User: What chemical problem does this site on a bacterial EthD domain-containing protein pose for an antibody Fv?

The target is: MHIAILVRRLREGMGYEDFVKAWYPDKGFGFASGRGPIVATSVADPREIVTVALFELKPGEEMDAAMERIAEQEAVRHDRIEQVIESTSLRGLYEANEEFDFASDESVAAGRPDYVERS

The starting Fv is: VH: QVQLQQSGAELAKPGASVNLSCKASGYTVTNYIMHWVKQRPGQGLEWIGYINMDSGITSYNQQFKDKATLTADKSSSTAYMQLSRLTYEDSSVYYCARKAIGSPGVLHVIDVWGTGTTVTVSS VL: DVLMTQIPLSLPVSLGDQASISCRSSQNLLAEFSPSYLEWYLQKPGQSPKLLIYKASNRFSGVPDRFSGSGSGTDFTLKISRVEAEDLGVYYCFQDLDRPYTFGSGTKLEIK

Modelled complex:
Amino acid sequence: MHIAILVRRLREGMGYEDFVKAWYPDKGFGFASGRGPIVATSVADPREIVTVALFELKPGEEMDAAMERIAEQEAVRHDRIEQVIESTSLRGLYEANEEFDFASDESVAAGRPDYVERS
Amino acid sequence: QVQLQQSGAELAKPGASVNLSCKASGYTVTNYIMHWVKQRPGQGLEWIGYINMDSGITSYNQQFKDKATLTADKSSSTAYMQLSRLTYEDSSVYYCARKAIGSPGVLHVIDVWGTGTTVTVSS
Amino acid sequence: DVLMTQIPLSLPVSLGDQASISCRSSQNLLAEFSPSYLEWYLQKPGQSPKLLIYKASNRFSGVPDRFSGSGSGTDFTLKISRVEAEDLGVYYCFQDLDRPYTFGSGTKLEIK
Repeated sequence: MHIAILVRRLREGMGYEDFVKAWYPDKGFGFASGRGPIVATSVADPREIVTVALFELKPGEEMDAAMERIAEQEAVRHDRIEQVIESTSLRGLYEANEEFDFASDESVAAGRPDYVERS
Repeated sequence: QVQLQQSGAELAKPGASVNLSCKASGYTVTNYIMHWVKQRPGQGLEWIGYINMDSGITSYNQQFKDKATLTADKSSSTAYMQLSRLTYEDSSVYYCARKAIGSPGVLHVIDVWGTGTTVTVSS
Repeated sequence: DVLMTQIPLSLPVSLGDQASISCRSSQNLLAEFSPSYLEWYLQKPGQSPKLLIYKASNRFSGVPDRFSGSGSGTDFTLKISRVEAEDLGVYYCFQDLDRPYTFGSGTKLEIK
């Protein structure tokens, strides 16, 4: 599971809808699975947009090969995005290690991981 | 044949302004941006900014924001750059260069450069 | 701003030599789900720059296969397997991911 995160600042006078119109891909990325992308506006700054996507590559596909496969469509999308943004302050690709769920108000202390006791 | 024909050499005095043009031919400019690039004699390349030939949206390198003004006339397929308050440091060759945007199936990089316009600032 | 550091600044060669030019960016040039936004240009004396390599490793149409680009993220290399006289000039790397877009300082490929 991988996570892609980008934080961008919109050009003055641009809003969420302008961003999504530019950012929306012409076709999907052909990943095995995914969640999102989630597109969010900063609570503190209406010109700051974050996008977060979780995805898995197809079995046997390496990241470099996946990126090359989609490179042309991503170049088109990047150029559209450039017309509505002022800057990008974070661009990251991460390997997801674990996902936790603390949404309830119940105690979760009994589920605390113990990474040292295995083998 | 795709061409970017730039206007002729300019000789100007310090404090003056000059207007440079870049006329595109052999393609439709509405899916392109036009970059402008500076090259001082015997030195490297500096990105000045770009203009979207359809929308007129501009972006500038901060170093050139108070120096260069980019405009476009899509009906004549011509991009313009005005350089203002000229100093000796503005003496350079100035290039226009195109980049496709928006359309799948075309290469989205700077692929064609103009012929260059030499600007000489001297008293 | 993304600083592009290019090494060497001058590369004297004999015809038929291999040549290698390095470009390092101060920031990662990978976009969302895409290869690095790094191009290589050749400028011959008295001419406009011409595209050689795009997106780090792809040869532009008509570019001889003795030219190859490699690298990802921050470290990039242009190689010429056998230098010919027509290859002489100044080579620039260029990033067009983050504005202001920036060129490397140039590498002059010249005869010893």

Advisor: The site mixes acidic, basic and nonpolar side chains across helices, strands and loops, so a binder must cover greasy patches without stranding nearby charges. Every structure and outcome here is a computed prediction, with no experimental measurement behind it. Numbering is sequential along each chain; H: and L: mark heavy and light chain residues, and target residues have no prefix.

User: What does H:K99D + H:S103W do in CDR-H3?

Advisor: The pair underperforms in silico and is dropped. H:Lys99 originally forms a salt bridge with Asp79, while H:Ser103 only grazes Val76. The variant has no reliable pose. An aspartate facing Asp79 would plausibly repel it, but the bulky tryptophan could also contribute.

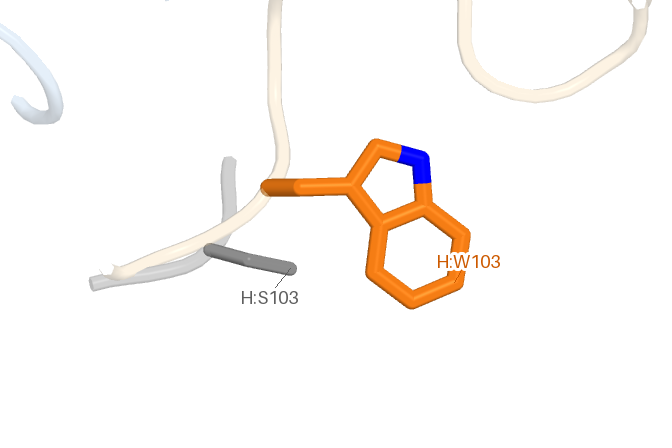
H:S103W is shown with no target residue near enough to draw; close-ups use gray for old side chains, orange for new and blue for the target. Dashes in these pictures mark polar contacts in a single prediction; some don't hold up in repeat predictions, and the text doesn't count them.

User: And H:G102P + H:P104V, in the same loop?

Advisor: Computed binding goes down. Both original residues lie lightly against Val76, and H:Gly102 also brushes Arg80. The variant cannot be placed confidently. Moving a proline changes where the backbone can bend, which may distort the loop.

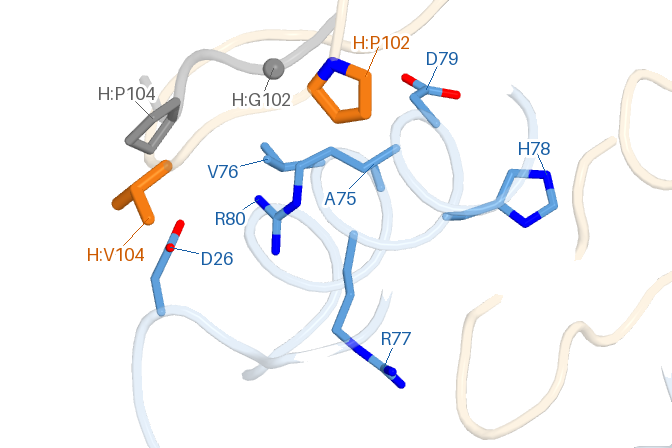
H:G102P + H:P104V is laid onto the earlier pose, beside Asp26 and Ala75 through Arg80.

User: How does L:Y37K fare in CDR-L1?

Advisor: It performs about the same in silico, so the parent sequence stays. The tyrosine hydrogen-bonds to the Glu74 backbone and rests against His78. Lysine keeps the His78 contact and trades the hydrogen bond for a salt bridge with Asp79, apparently an even exchange.

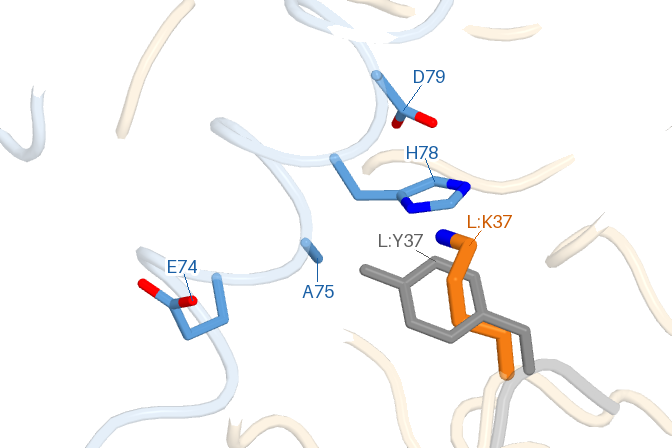
L:Y37K is shown with Glu74, Ala75, His78 and Asp79.

User: What about L:L30F, earlier in that loop?

Advisor: Computed binding holds level, and the mutation is not kept. Leucine hardly reaches Arg91, whereas phenylalanine hydrogen-bonds to it through its backbone. Meanwhile H:Tyr50 loses its bond to the Glu82 backbone. The ring itself gains no packing.

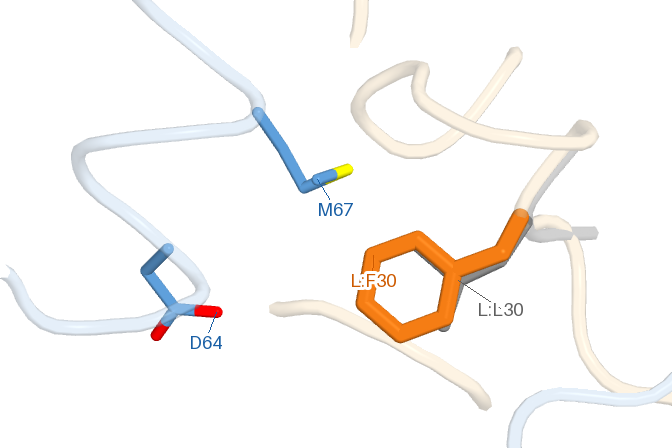
L:L30F is shown with Asp64 and Met67.

User: What happens with L:N58S in CDR-L2?

Advisor: Predicted stability is essentially unchanged, and the parent sequence stands. Neither asparagine nor serine makes a lasting target contact. The bond from H:Tyr50 to the Glu82 backbone disappears here too, without evident cost.

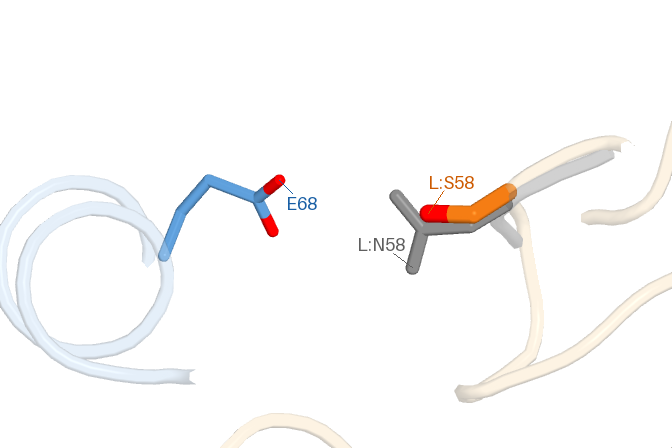
L:N58S is shown with Glu68.

User: And L:D96G in CDR-L3?

Advisor: This round is a tie in silico, so aspartate stays. Both residues merely skim His78, suggesting that the carboxylate adds little. That same H:Tyr50 bond is lost, along with H:Ile101's packing against Gln83.

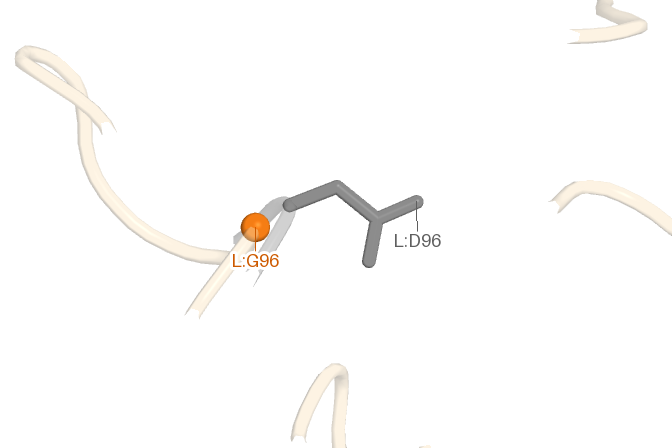
L:D96G is shown with no target residue within drawing distance.

User: What does L:A31G do in CDR-L1?

Advisor: It outperforms in silico and becomes the parent sequence. Alanine and glycine both only graze Arg91. Nearby, L:Pro35 gains packing against Glu68, although L:Glu32 approaches the like-charged Glu74. The contacts explain little, but glycine's backbone freedom may help the loop settle.

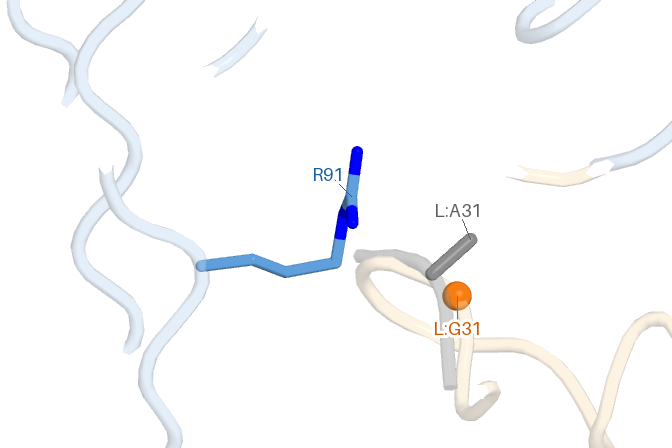
L:A31G is shown with Arg91.

User: How about L:L97D in CDR-L3?

Advisor: Computed binding drops sharply, so leucine stays. Leucine lies against Arg91; aspartate instead forms a salt bridge with it and hydrogen-bonds to His78. Elsewhere, H:Gly105 loses its backbone bond to Glu72 and L:Pro35 leaves Met67. The new polar bonds may not repay the cost of stripping water from a carboxylate, especially as L:Asp98 already pairs with Arg91.

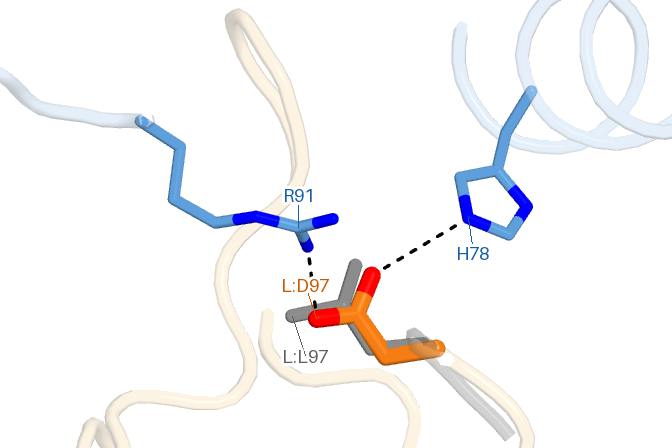
L:L97D is shown with His78 and Arg91.

User: And L:D96H next door?

Advisor: It is predicted to destabilize the complex and is discarded. Where aspartate skims His78, histidine makes a backbone hydrogen bond to it, while L:Pro35 loses Glu68. Several other contacts form, so the decline has no clear explanation. Since glycine is tolerated, histidine's bulk is a likelier cause than the lost charge.

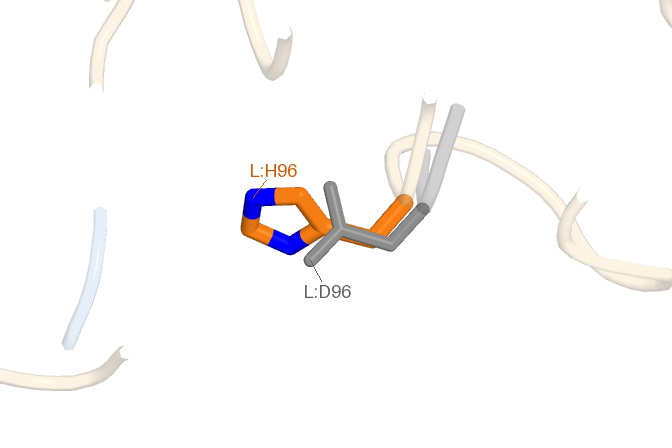
L:D96H is shown with no target residue close enough to appear.

User: What comes of L:P35R + L:Y37M in CDR-L1?

Advisor: The pair underperforms badly in silico and is set aside. In the parent sequence, L:Pro35 sits against Met67, Glu68 and Ala71, and L:Tyr37 against His78. No trustworthy pose emerges afterward. Arginine may suit that partly nonpolar helix face poorly, but its effect cannot be separated from methionine's.

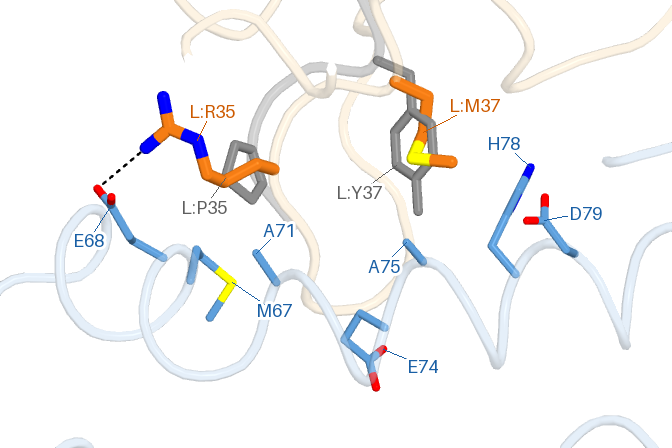
L:P35R + L:Y37M is shown with Met67, Glu68, Ala71, Glu74, Ala75, His78 and Asp79.

User: What about H:V109G + L:L30S, in CDR-H3 and CDR-L1?

Advisor: Computed binding goes up, and both mutations enter the parent sequence. Neither residue at H:109 contacts the target steadily, and L:Ser30 keeps leucine's faint touch on Arg91 while losing Met67.

The larger changes lie elsewhere. H:Gly102 gains a backbone bond to Asp79, H:Pro104 meets Val76 and H:Leu107 meets Glu72, while H:His108 releases Val76 and Asp79. CDR-H3 seems to reseat on the helix, though neither mutation can be credited alone.

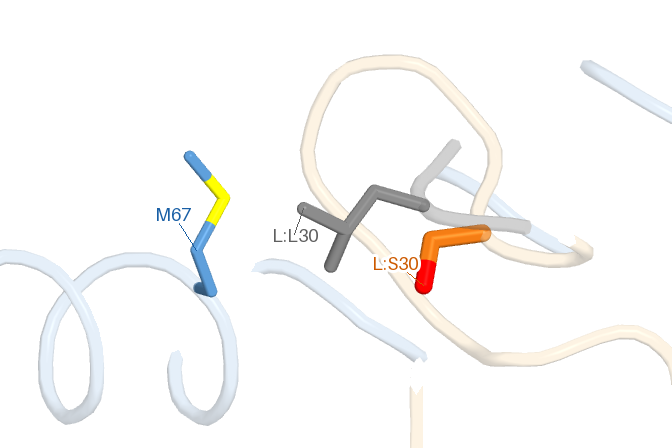
L:L30S is shown with Met67.

User: And H:N52T + H:L107Q, in CDR-H2 and CDR-H3?

Advisor: Together they are predicted to destabilize the complex severely, so neither is kept. Threonine loses asparagine's hydrogen bond to Gln83. Leucine covers Glu72, Ala75 and Val76, whereas glutamine retains only Ala75 and adds a bond to Asp79. H:Ile101 also leaves Asp79 and Gln83. Either the lost hydrogen bond or the reduced nonpolar cover could be responsible.

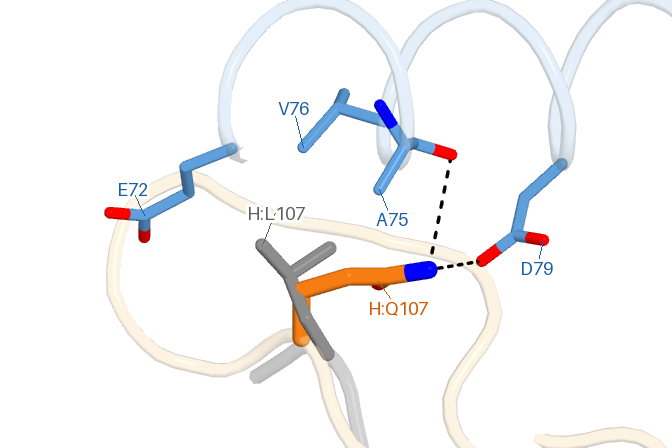
H:L107Q is shown with Glu72, Ala75, Val76 and Asp79.

User: What does H:G105P do within CDR-H3?

Advisor: Computed binding falls steeply, and glycine stays. Its backbone hydrogen-bonds to Glu72, while proline makes no stable contact, and both H:Pro104 and H:Leu107 come off Val76. Proline lacks an amide hydrogen and restricts the backbone, so it probably costs both the bond and the loop's fit.

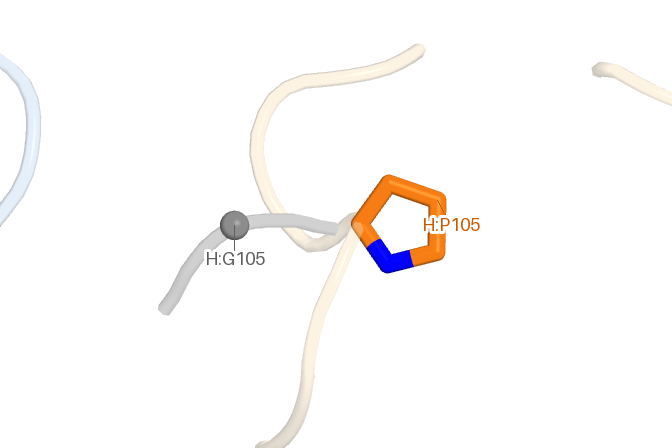
H:G105P is shown with the old binder laid onto the new pose and no target residue near enough to draw.

User: How does L:P35L fare in CDR-L1?

Advisor: It is predicted to stabilize the complex and joins the parent sequence. Proline by now touches Ala71 and Ala75. Leucine keeps both, packs against Glu74 and bonds to it through its backbone, as L:Glu32 now does too. Leucine likely fits the shallow surface over the alanines, and removing proline frees an amide hydrogen for bonding.

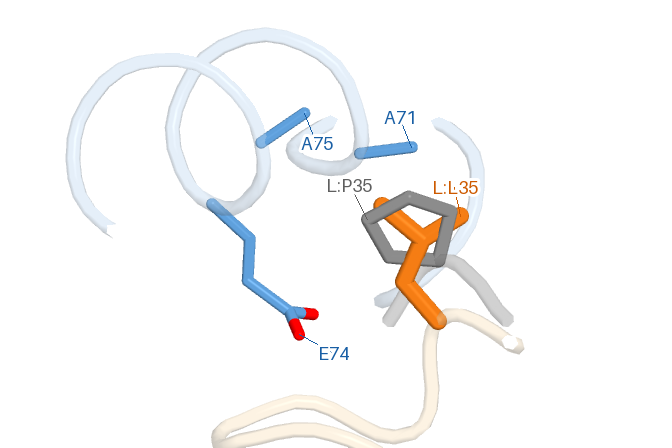
L:P35L is shown with Ala71, Glu74 and Ala75.

User: And L:L35D + L:Y37R, on that same stretch?

Advisor: This combination underperforms in silico and is not adopted. Aspartate only brushes Ala71, losing leucine's packing and Glu74 bond. Arginine keeps His78 and pairs with Asp79, but gives up tyrosine's hold on Glu74. Lysine makes a similar trade harmlessly in an earlier parent sequence, which tentatively points to the aspartate, a poor match for alanines and a glutamate.

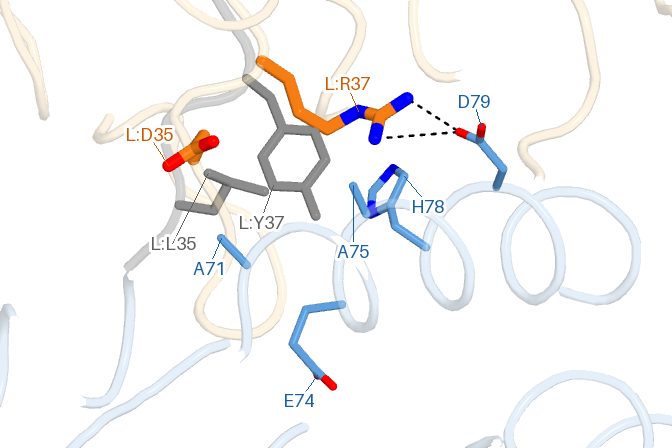
L:L35D + L:Y37R is shown with Ala71, Glu74, Ala75, His78 and Asp79.

User: What about H:S103K in CDR-H3?

Advisor: Computed binding barely moves, so serine remains. Both residues just graze Val76, and lysine finds no acidic partner, suggesting that this side chain faces mostly solvent.

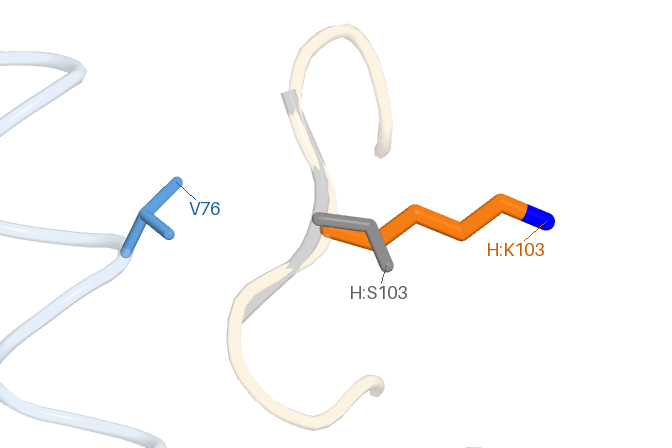
H:S103K is shown with Val76.

User: And L:G31N in CDR-L1?

Advisor: It underperforms in silico, leaving the parent sequence intact. Both residues lightly touch Glu74 and Arg91, but neighboring L:Glu32 loses its Arg77 salt bridge and its backbone bond and packing with Glu74. Since glycine is also favored over alanine, the loop probably needs a backbone shape that a side chain hinders.

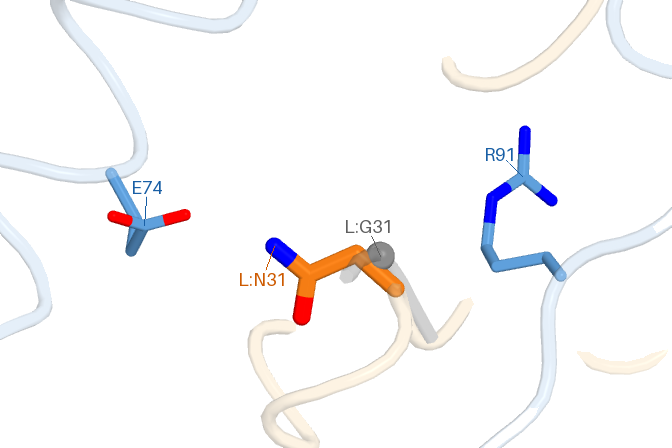
L:G31N is shown with Glu74 and Arg91.

User: Which design comes out best overall?

Advisor: The one carrying H:V109G + L:L30S + L:A31G + L:P35L. It far outperforms the starting Fv in silico, with a confidently predicted interface.

Its sequence is: VH: QVQLQQSGAELAKPGASVNLSCKASGYTVTNYIMHWVKQRPGQGLEWIGYINMDSGITSYNQQFKDKATLTADKSSSTAYMQLSRLTYEDSSVYYCARKAIGSPGVLHGIDVWGTGTTVTVSS VL: DVLMTQIPLSLPVSLGDQASISCRSSQNLSGEFSLSYLEWYLQKPGQSPKLLIYKASNRFSGVPDRFSGSGSGTDFTLKISRVEAEDLGVYYCFQDLDRPYTFGSGTKLEIK

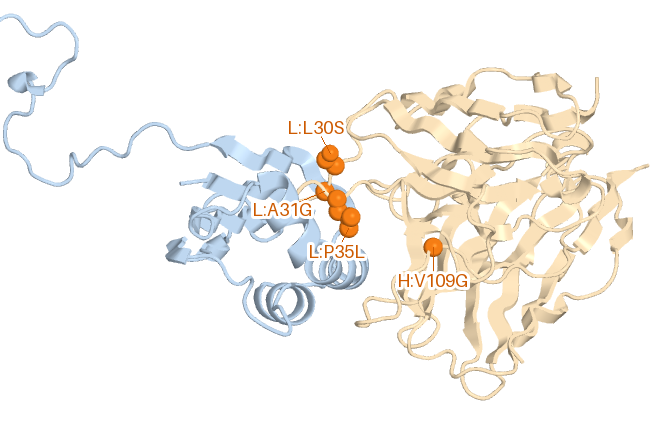
The final complex shows the target in pale blue, the binder in pale orange and side chains that differ from the start as orange spheres.

User: So what does this target want from a binder?

Advisor: The predictions favor nonpolar side chains and backbone hydrogen bonds along the helical surface from Ala71 to Asp79. L:Leu35 covers Ala71 and Ala75, while H:Leu107 covers Ala75 and Val76. Glycine suits H:105, which bonds to Glu72, and L:31, which seems to help position L:Glu32. Against Arg91, L:97 does better as leucine than aspartate.

Around these, the modelled interface places aromatic L:Phe33 among Ala4, Phe29, Phe55, Met67 and Ile70. Salt bridges join H:Lys99 to Asp79, L:Glu32 to Arg77, L:Asp98 to Arg91 and L:Arg99 to Glu82. H:Tyr50 and H:Asn52 hydrogen-bond to Arg11 and Gln83, respectively. None of these is tested by a lone mutation, whereas L:58, H:103 and L:37 each tolerate one.

The predictions argue against proline at H:105, histidine at L:96 and, less certainly, charge at L:35 or an acid facing Asp79. Above all, they favor preserving loop shape and nonpolar cover, since an added salt bridge does not by itself raise computed binding.